A proline, its ring set in a loop between an asparagine and a serine, is the most distinctive residue of this site on the bacterial transcription elongation factor GreA. The binder was a helical miniprotein of 85 residues, and its starting design had no reliable pose on the target. All structures and changes in binding below came from computation, not from experiment.

Target sequence: MRIPMRKAEKLRIEENEPDYNITQSGLVRMQNELENLKKNVRPRAIEDVRTTLEMGDLSENAGYQEAKARLRRINTRILTLDDRIKKALVIEEGSGKSGKIRLGSTVTISANNKKITYQIVGPQEANPSRGRISHVSPLGSELLGKQAGDRAIVKAGGKEVEYEILEVE

Starting design: GRRRRRYLRENYYPKFEEQMAAFAPKSVLNTPEYKKIFNKTFKEFEDKVEEEDDDDDDEEEIEEIFEEFLKFLFKKVNKLFSKLQ

Structure prediction before any mutation:
């Protein structure tokens, strides 16, 4: 027996569907990745399948099975990117006039005397090594709505880390 | 050594956790794939620190190694997130 869901709870579940918010630069990066996959990566992967097939040992050929698996992953990635590009909701970069952190803002924060700059983005273009964190990460979600001079407390592994917000753009 | 491994687990394992919880999407953090990547990366970090087992000025060298493996972990997490999308 399923637990009955109230209308408000059902609406929250529907609001948790994939987040298609993306910056203009993120959209361009996805378009470039899609083009590269179609023009360079997939044709090479197809040739790898053909090459391993021509070795003539299909039933026990780990190379052939790996080539097929890789091609399937590439095809899935192409379909995913095509869907995300088609459904993209391009967001405005920056905080606007309010100075409050929102999706698209660039934030400079400090913890343990170390400054770090992040842009708050949708999950599809999150890349922590390139300074983009998702608004649904523990840090990103805590930063939303705050402004320079505020502090953010983020729980991680049973510990709390306190960040000072130095600058919002 | 055994003493060095305990030091790393007590002092650096939480540092990796803190960095990941501050940066990685919540949806990634809750996956078994993430946990495997995290624990494998930490083990490789431990192994690297043990490989450089000389007795002096270890903390600065350990911090350099930590930063290297943290960047590696960010990269793996980003790839995992792309696959989950």
């Amino acid at each position: 027996m399923r637990i009955p869901m109230r209308k408000a709870e059902k609406l929250r579940i529907e609001e948790n569907e994939p987040d298609y918010n993306i910056t203009q630069s993120g959209l361009v990066r996805m378009q470039n990745e899609l083009e590269n996959l179609k023009k360079n990566v997939r044709p090479r992967a197809i040739e790898d399948v053909r090459t391993t097939l021509e070795m003539g040992d299909l039933s026990e050929n780990a190379g052939y099975q790996e080539a097929k698996a890789r091609l399937r992953r590439i095809n899935t990635r192409i379909l995913t990117l095509d869907d995300r590009i088609k459904k993209a909701l391009v967001i405005e970069e920056g905080s606007g006039k309010s100075g409050k952190i929102r999706l698209g803002s660039t934030v400079t924060i400090s913890a343990n005397n170390k400054k770090i700059t992040y842009q708050i983005v949708g999950p599809q273009e999150a890349n922590p090594s390139r300074g983009r964190i998702s608004h649904v990460s523990p840090l990103g979600s805590e930063l939303l709505g705050k402004q320079a001079g505020d502090r953010a407390i983020v729980k991680a592994g049973g510990k709390e880390v306190e960040y000072e917000i130095l600058e919002v753009e | 050594g055994r003493r060095r491994r305990r030091y790393l687990r007590e002092n650096y394992y939480p540092k990796f956790e803190e960095q990941m919880a501050a940066f990685a999407p919540k949806s990634v953090l809750n996956t078994p794939e993430y946990k495997k990547i995290f624990n494998k990366t930490f083990k490789e970090f431990e192994d690297k620190v043990e490989e450089e087992d000389d007795d002096d000025d270890d903390e600065e060298e350990i911090e350099e190694i930590f930063e290297e493996f943290l960047k590696f972990l960010f990269k793996k997490v980003n790839k995992l997130f792309s696959k989950l999308q």

Each step mutated the reference, meaning the best design up to that point, and was compared with it.

## Step 1: A22N/K26R

A22N/K26R was predicted to be harmful. It put a polar amide in place of Ala22 in the binder's first helix and exchanged Lys26, in the second, for another positive residue. Neither design had a dependable pose, so contacts could not explain the result, and the starting design remained the reference.

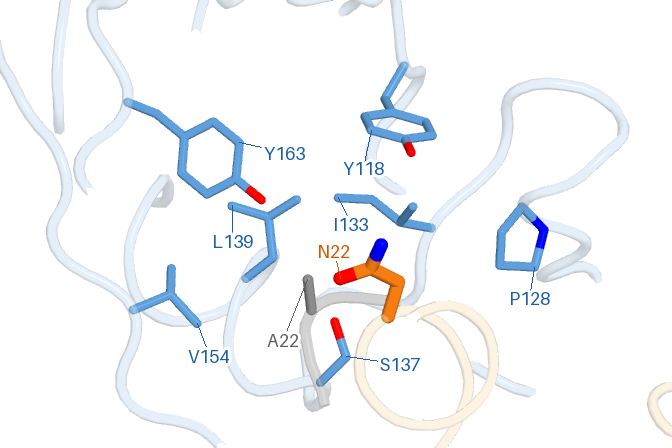
A22N, with the old side chain in gray, the new one in orange and target residues, including Pro128, Ile133, Ser137 and Leu139, in blue. Throughout, dashed lines are the polar contacts of just the one model drawn; the discussion ignores those that don't recur across predictions.

## Step 2: K26E

Reversing the charge at binder position 26 with K26E was also predicted to be harmful. The placement on the target was still uncertain, leaving no structural explanation, and Lys26 stayed.

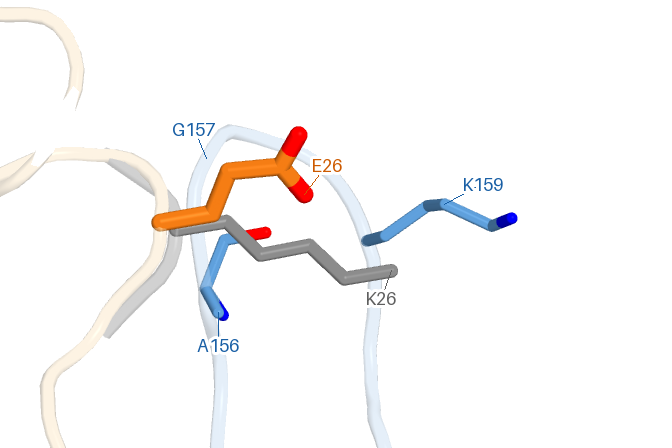
K26E near target Ala156, Gly157 and Lys159, with the old binder laid onto the new pose.

## Step 3: Q19F

Q19F, in the first helix, was predicted to be very helpful. The binder now took a defined pose, with Phe19 resting against the target's loop proline, Pro128. Aromatic rings stack well on proline, and this probably supplied an anchor that the flexible, polar glutamine could not. The variant became the reference.

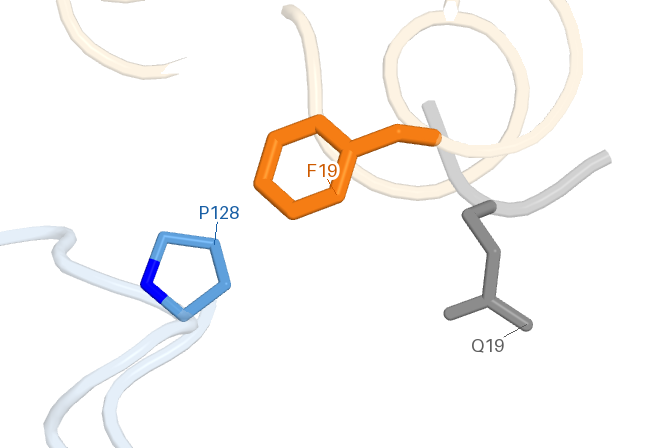
Q19F beside target Pro128.

## Step 4: E17D

E17D was predicted to be harmless, with no real gain either. It shortened an acidic side chain in the first helix, and neither form made a lasting contact with the target. The reference kept Glu17.

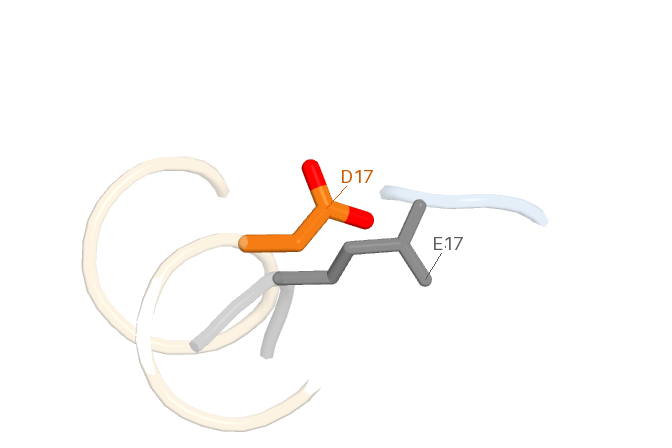
E17D, with no target residue close enough to draw.

## Step 5: E17D/F19K

The pair E17D/F19K was predicted to be very harmful. Binder Lys19 failed to keep the phenylalanine's contact with target Pro128, Asp17 again had no steady partner, and the binder adopted a different pose. Since E17D alone had made little difference, the likely cause was replacing a flat ring with a flexible, charged chain. Both mutations were dropped.

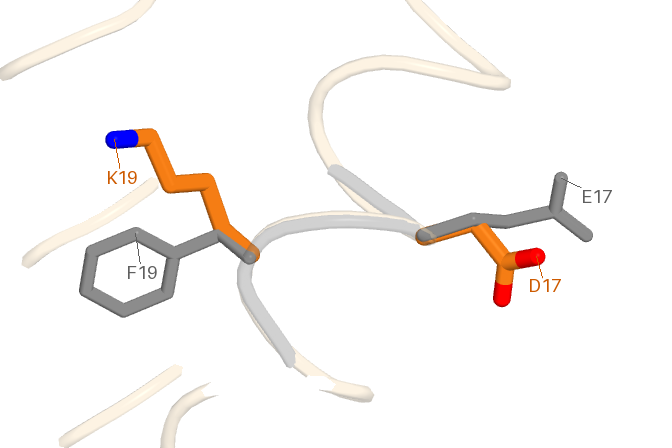
F19K and E17D, with the old binder laid onto the new pose and no target residue close enough to draw.

## Step 6: E18F

E18F, another first-helix mutation, was predicted to be harmful. Binder Glu18 had only grazed target Lys159, whereas Phe18 lay against Ala156 and Val161. Binder Phe23 also gained contact with target Leu139. These added nonpolar contacts did not explain the setback, and the mutation was not kept.

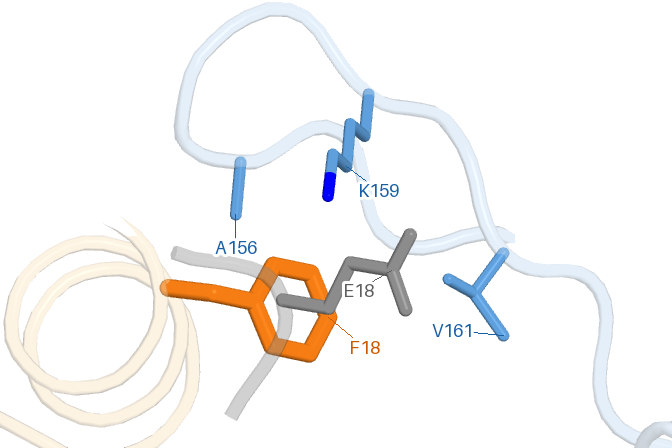
E18F with target Ala156, Lys159 and Val161.

## Step 7: E18A/K26R

Together, E18A/K26R were predicted to be harmless, leaving the design about level. Binder Ala18 gave up the faint contact with target Lys159, and Phe23 again reached target Leu139.

Binder Lys26 had made a backbone-to-backbone hydrogen bond with target Val136 and leaned on Ser137 and Pro138. Arg26 preserved that bond and the Pro138 contact, but traded the packing on Ser137 for a hydrogen bond to Ser141. Arginine's similar reach and charge may have made it a fair substitute. The reference was unchanged.

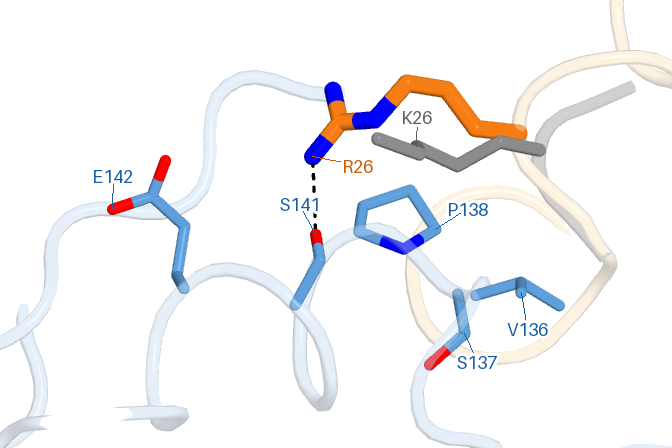
K26R with target Val136, Ser137, Pro138, Ser141 and Glu142.

## Step 8: F23L/L29V

F23L/L29V was predicted to be very harmful. In the reference, first-helix Phe23 sat against target Tyr118, Pro128 and Ile133, while second-helix Leu29 touched target Pro138. With both side chains smaller, no reliable pose remained. They may have been too short to cover these nonpolar surfaces, though their separate effects were unknown. Neither was retained.

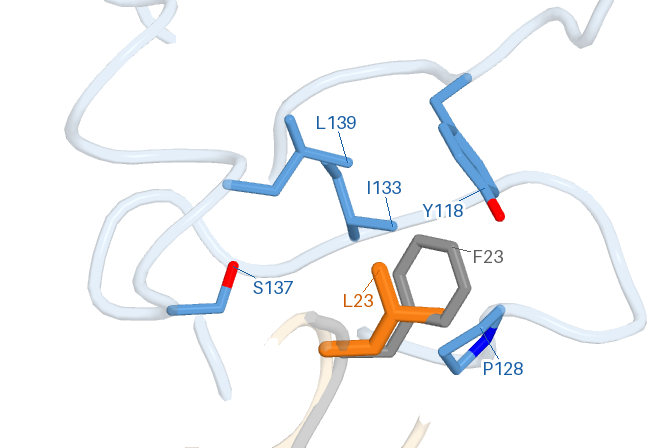
F23L with target Tyr118, Pro128, Ile133, Ser137 and Leu139.

## Step 9: A24N

In the loop after the binder's first helix, A24N was predicted to be very harmful. Ala24 had only brushed target Val136, Ser137 and Pro138, yet with asparagine the pose became uncertain. The larger, polar side chain may have crowded that stretch or altered the binder's turn. Ala24 stayed.

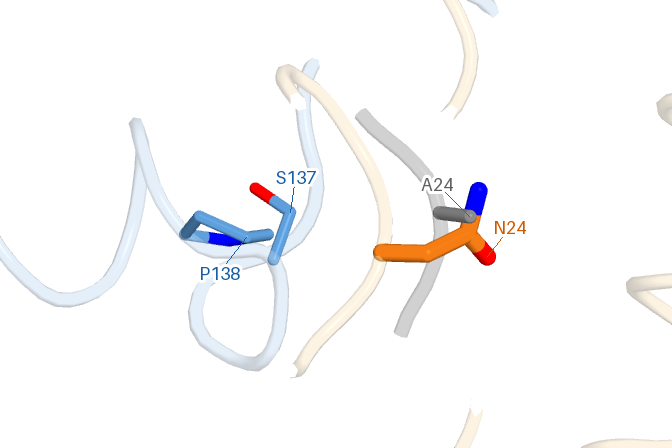
A24N near target Ser137 and Pro138, with the variant laid onto the earlier design's pose.

## Step 10: K71Q

K71Q, in the fourth helix, was predicted to be helpful. Binder Lys71 had no persistent target contact, and Gln71 lightly touched target Ser129. A neutral amide can both donate and accept hydrogen bonds, which may suit this polar loop, but so faint a contact was only a partial explanation. The new reference carried Q19F/K71Q.

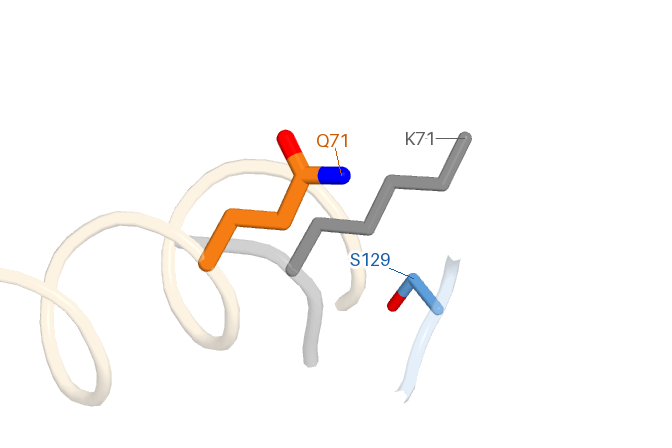
K71Q beside target Ser129.

## Step 11: E17D

Repeated on the new reference, E17D was again predicted to be harmless. Neither acid at binder position 17 engaged the target steadily, which fitted the lack of change, and glutamate was retained.

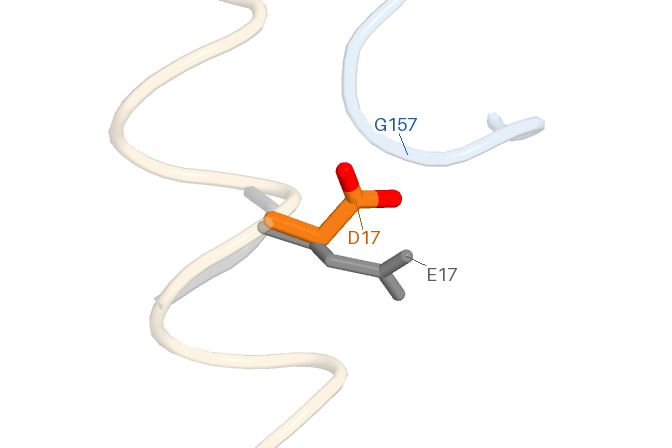
E17D near target Gly157.

## Step 12: K26L/F74L

The double mutation K26L/F74L was predicted to be very harmful. Binder Lys26 had been holding target Val136 through its backbone and lying along Ser137 and Pro138. Phe74, in the binder's fourth helix, had covered target Ala126 and Pro128. The variant had no trustworthy pose and was discarded. Losing a ring beside Pro128 was one plausible cause, and losing the long, charged lysine was another.

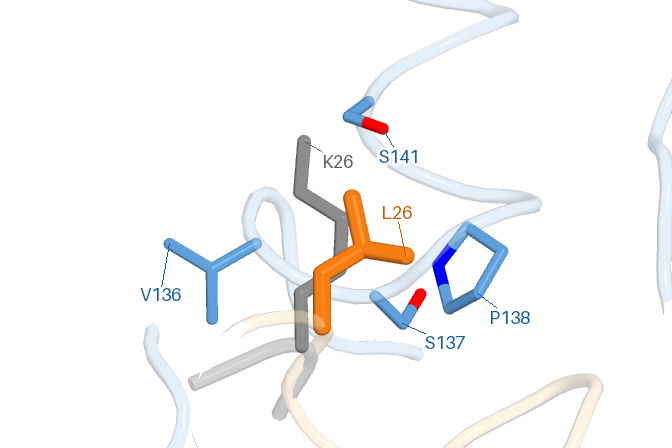
K26L with target Val136, Ser137, Pro138 and Ser141.

## Step 13: F23R/F81V

F23R/F81V was predicted to be very harmful. Binder Phe23 had been nestled among target Tyr118, Pro128, Ile133 and Leu139, and fourth-helix Phe81 against target Pro123 and Val136. The mutant could no longer be placed with confidence. Burying arginine's charge in such a nonpolar patch would be costly, but the smaller valine could also have contributed. Both phenylalanines stayed.

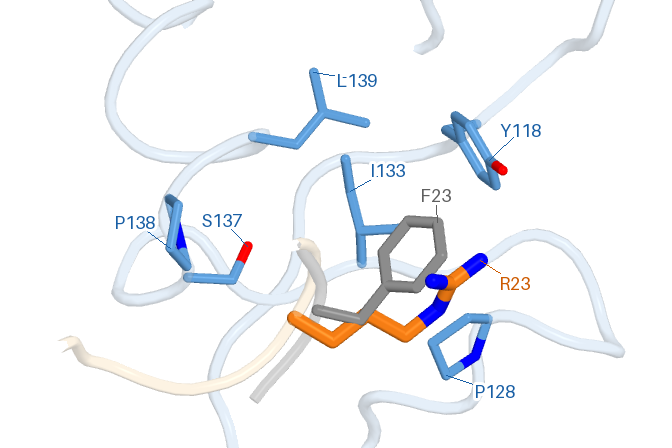
F23R among target Tyr118, Pro128, Ile133 and Leu139, with the variant laid onto the earlier design's pose.

## Step 14: F19Y/F81L

F19Y/F81L was predicted to be helpful. Binder Tyr19 kept a ring on target Pro128 and extended to Ser129, while Leu81 lost the phenylalanine's contacts with target Pro123 and Val136.

The pose also shifted. The backbone-to-backbone hydrogen bond with target Leu139 passed from binder Ala22 to Ala21, whose backbone also bonded to target Ser137. Ala22 came to rest on target Pro128, and binder Phe23 left target Tyr118 and Ile133. This step alone could not apportion the gain between the mutations, and both entered the reference.

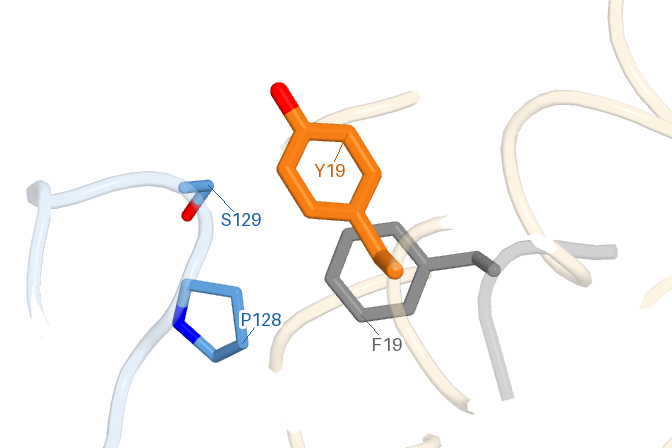
F19Y with target Pro128 and Ser129.

## Step 15: Y19F

The reversion Y19F was predicted to be very harmful. Binder Tyr19 had spanned target Pro128 and Ser129, and removing just its hydroxyl left no reliable pose. Phenylalanine had served while Phe81 was present, so the hydroxyl appeared to matter particularly alongside Leu81, perhaps by suiting the polar edge of the loop. Tyr19 was kept.

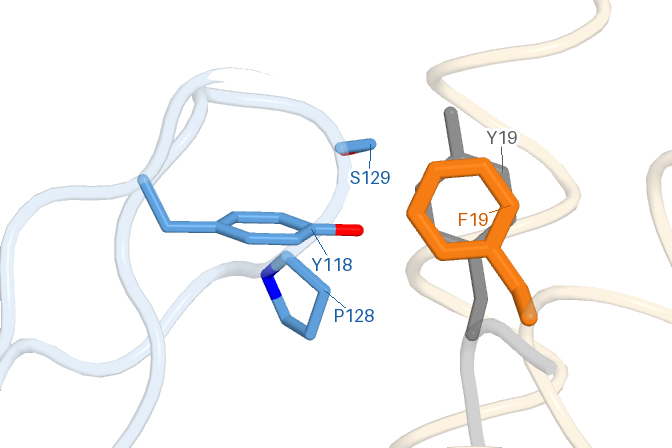
Y19F with target Tyr118, Pro128 and Ser129.

## The final design

The best design came from step 14 and carried Q19Y/K71Q/F81L relative to the start. It was predicted to bind far better than the starting design, with a confidently modelled interface.

Final sequence: GRRRRRYLRENYYPKFEEYMAAFAPKSVLNTPEYKKIFNKTFKEFEDKVEEEDDDDDDEEEIEEIFEEFLQFLFKKVNKLLSKLQ

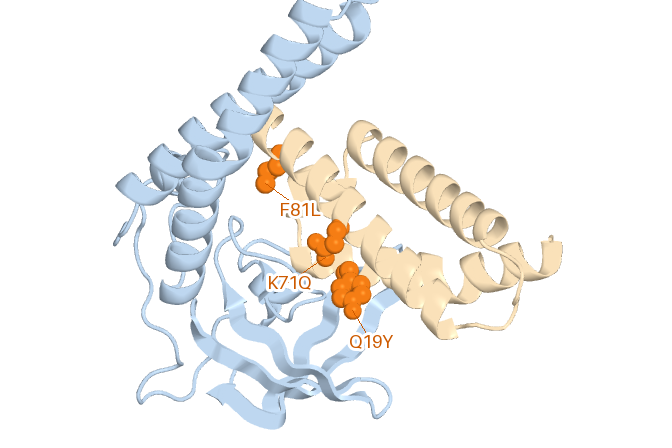
The final complex, with the target in pale blue, the binder in pale orange and side chains that differ from the start as orange spheres.

## What the target wants

The predictions favored aromatic rings around target Pro128, supplied by binder Tyr19, Phe23 and Phe74. The evidence was most direct at position 19, where tyrosine also reached target Ser129. Positions 23 and 74 were changed only in pairs, so their individual importance was less certain.

Small residues were favored where the binder's backbone approached the target. Binder Ala21 hydrogen-bonded to target Ser137 and Leu139, and Ala22 to Ser134 and Ser137 while fitting against Pro128, Ile133 and Leu139. Just beyond them, binder Pro25 met target Val136, and the long side chains of Lys26 and Leu29 lay on target Pro138. The polar side of the proline loop suited hydrogen-bonding partners, with binder Gln71 bonding to target Asn127 and Ser129, and Glu67 to Ser129.

The predictions argued against lysine at binder position 19, phenylalanine at 18, asparagine at 24, and removing the Tyr19 hydroxyl once Leu81 was in place. Pairs of mutations that took the ring from position 23 or 74 were also strongly disfavored.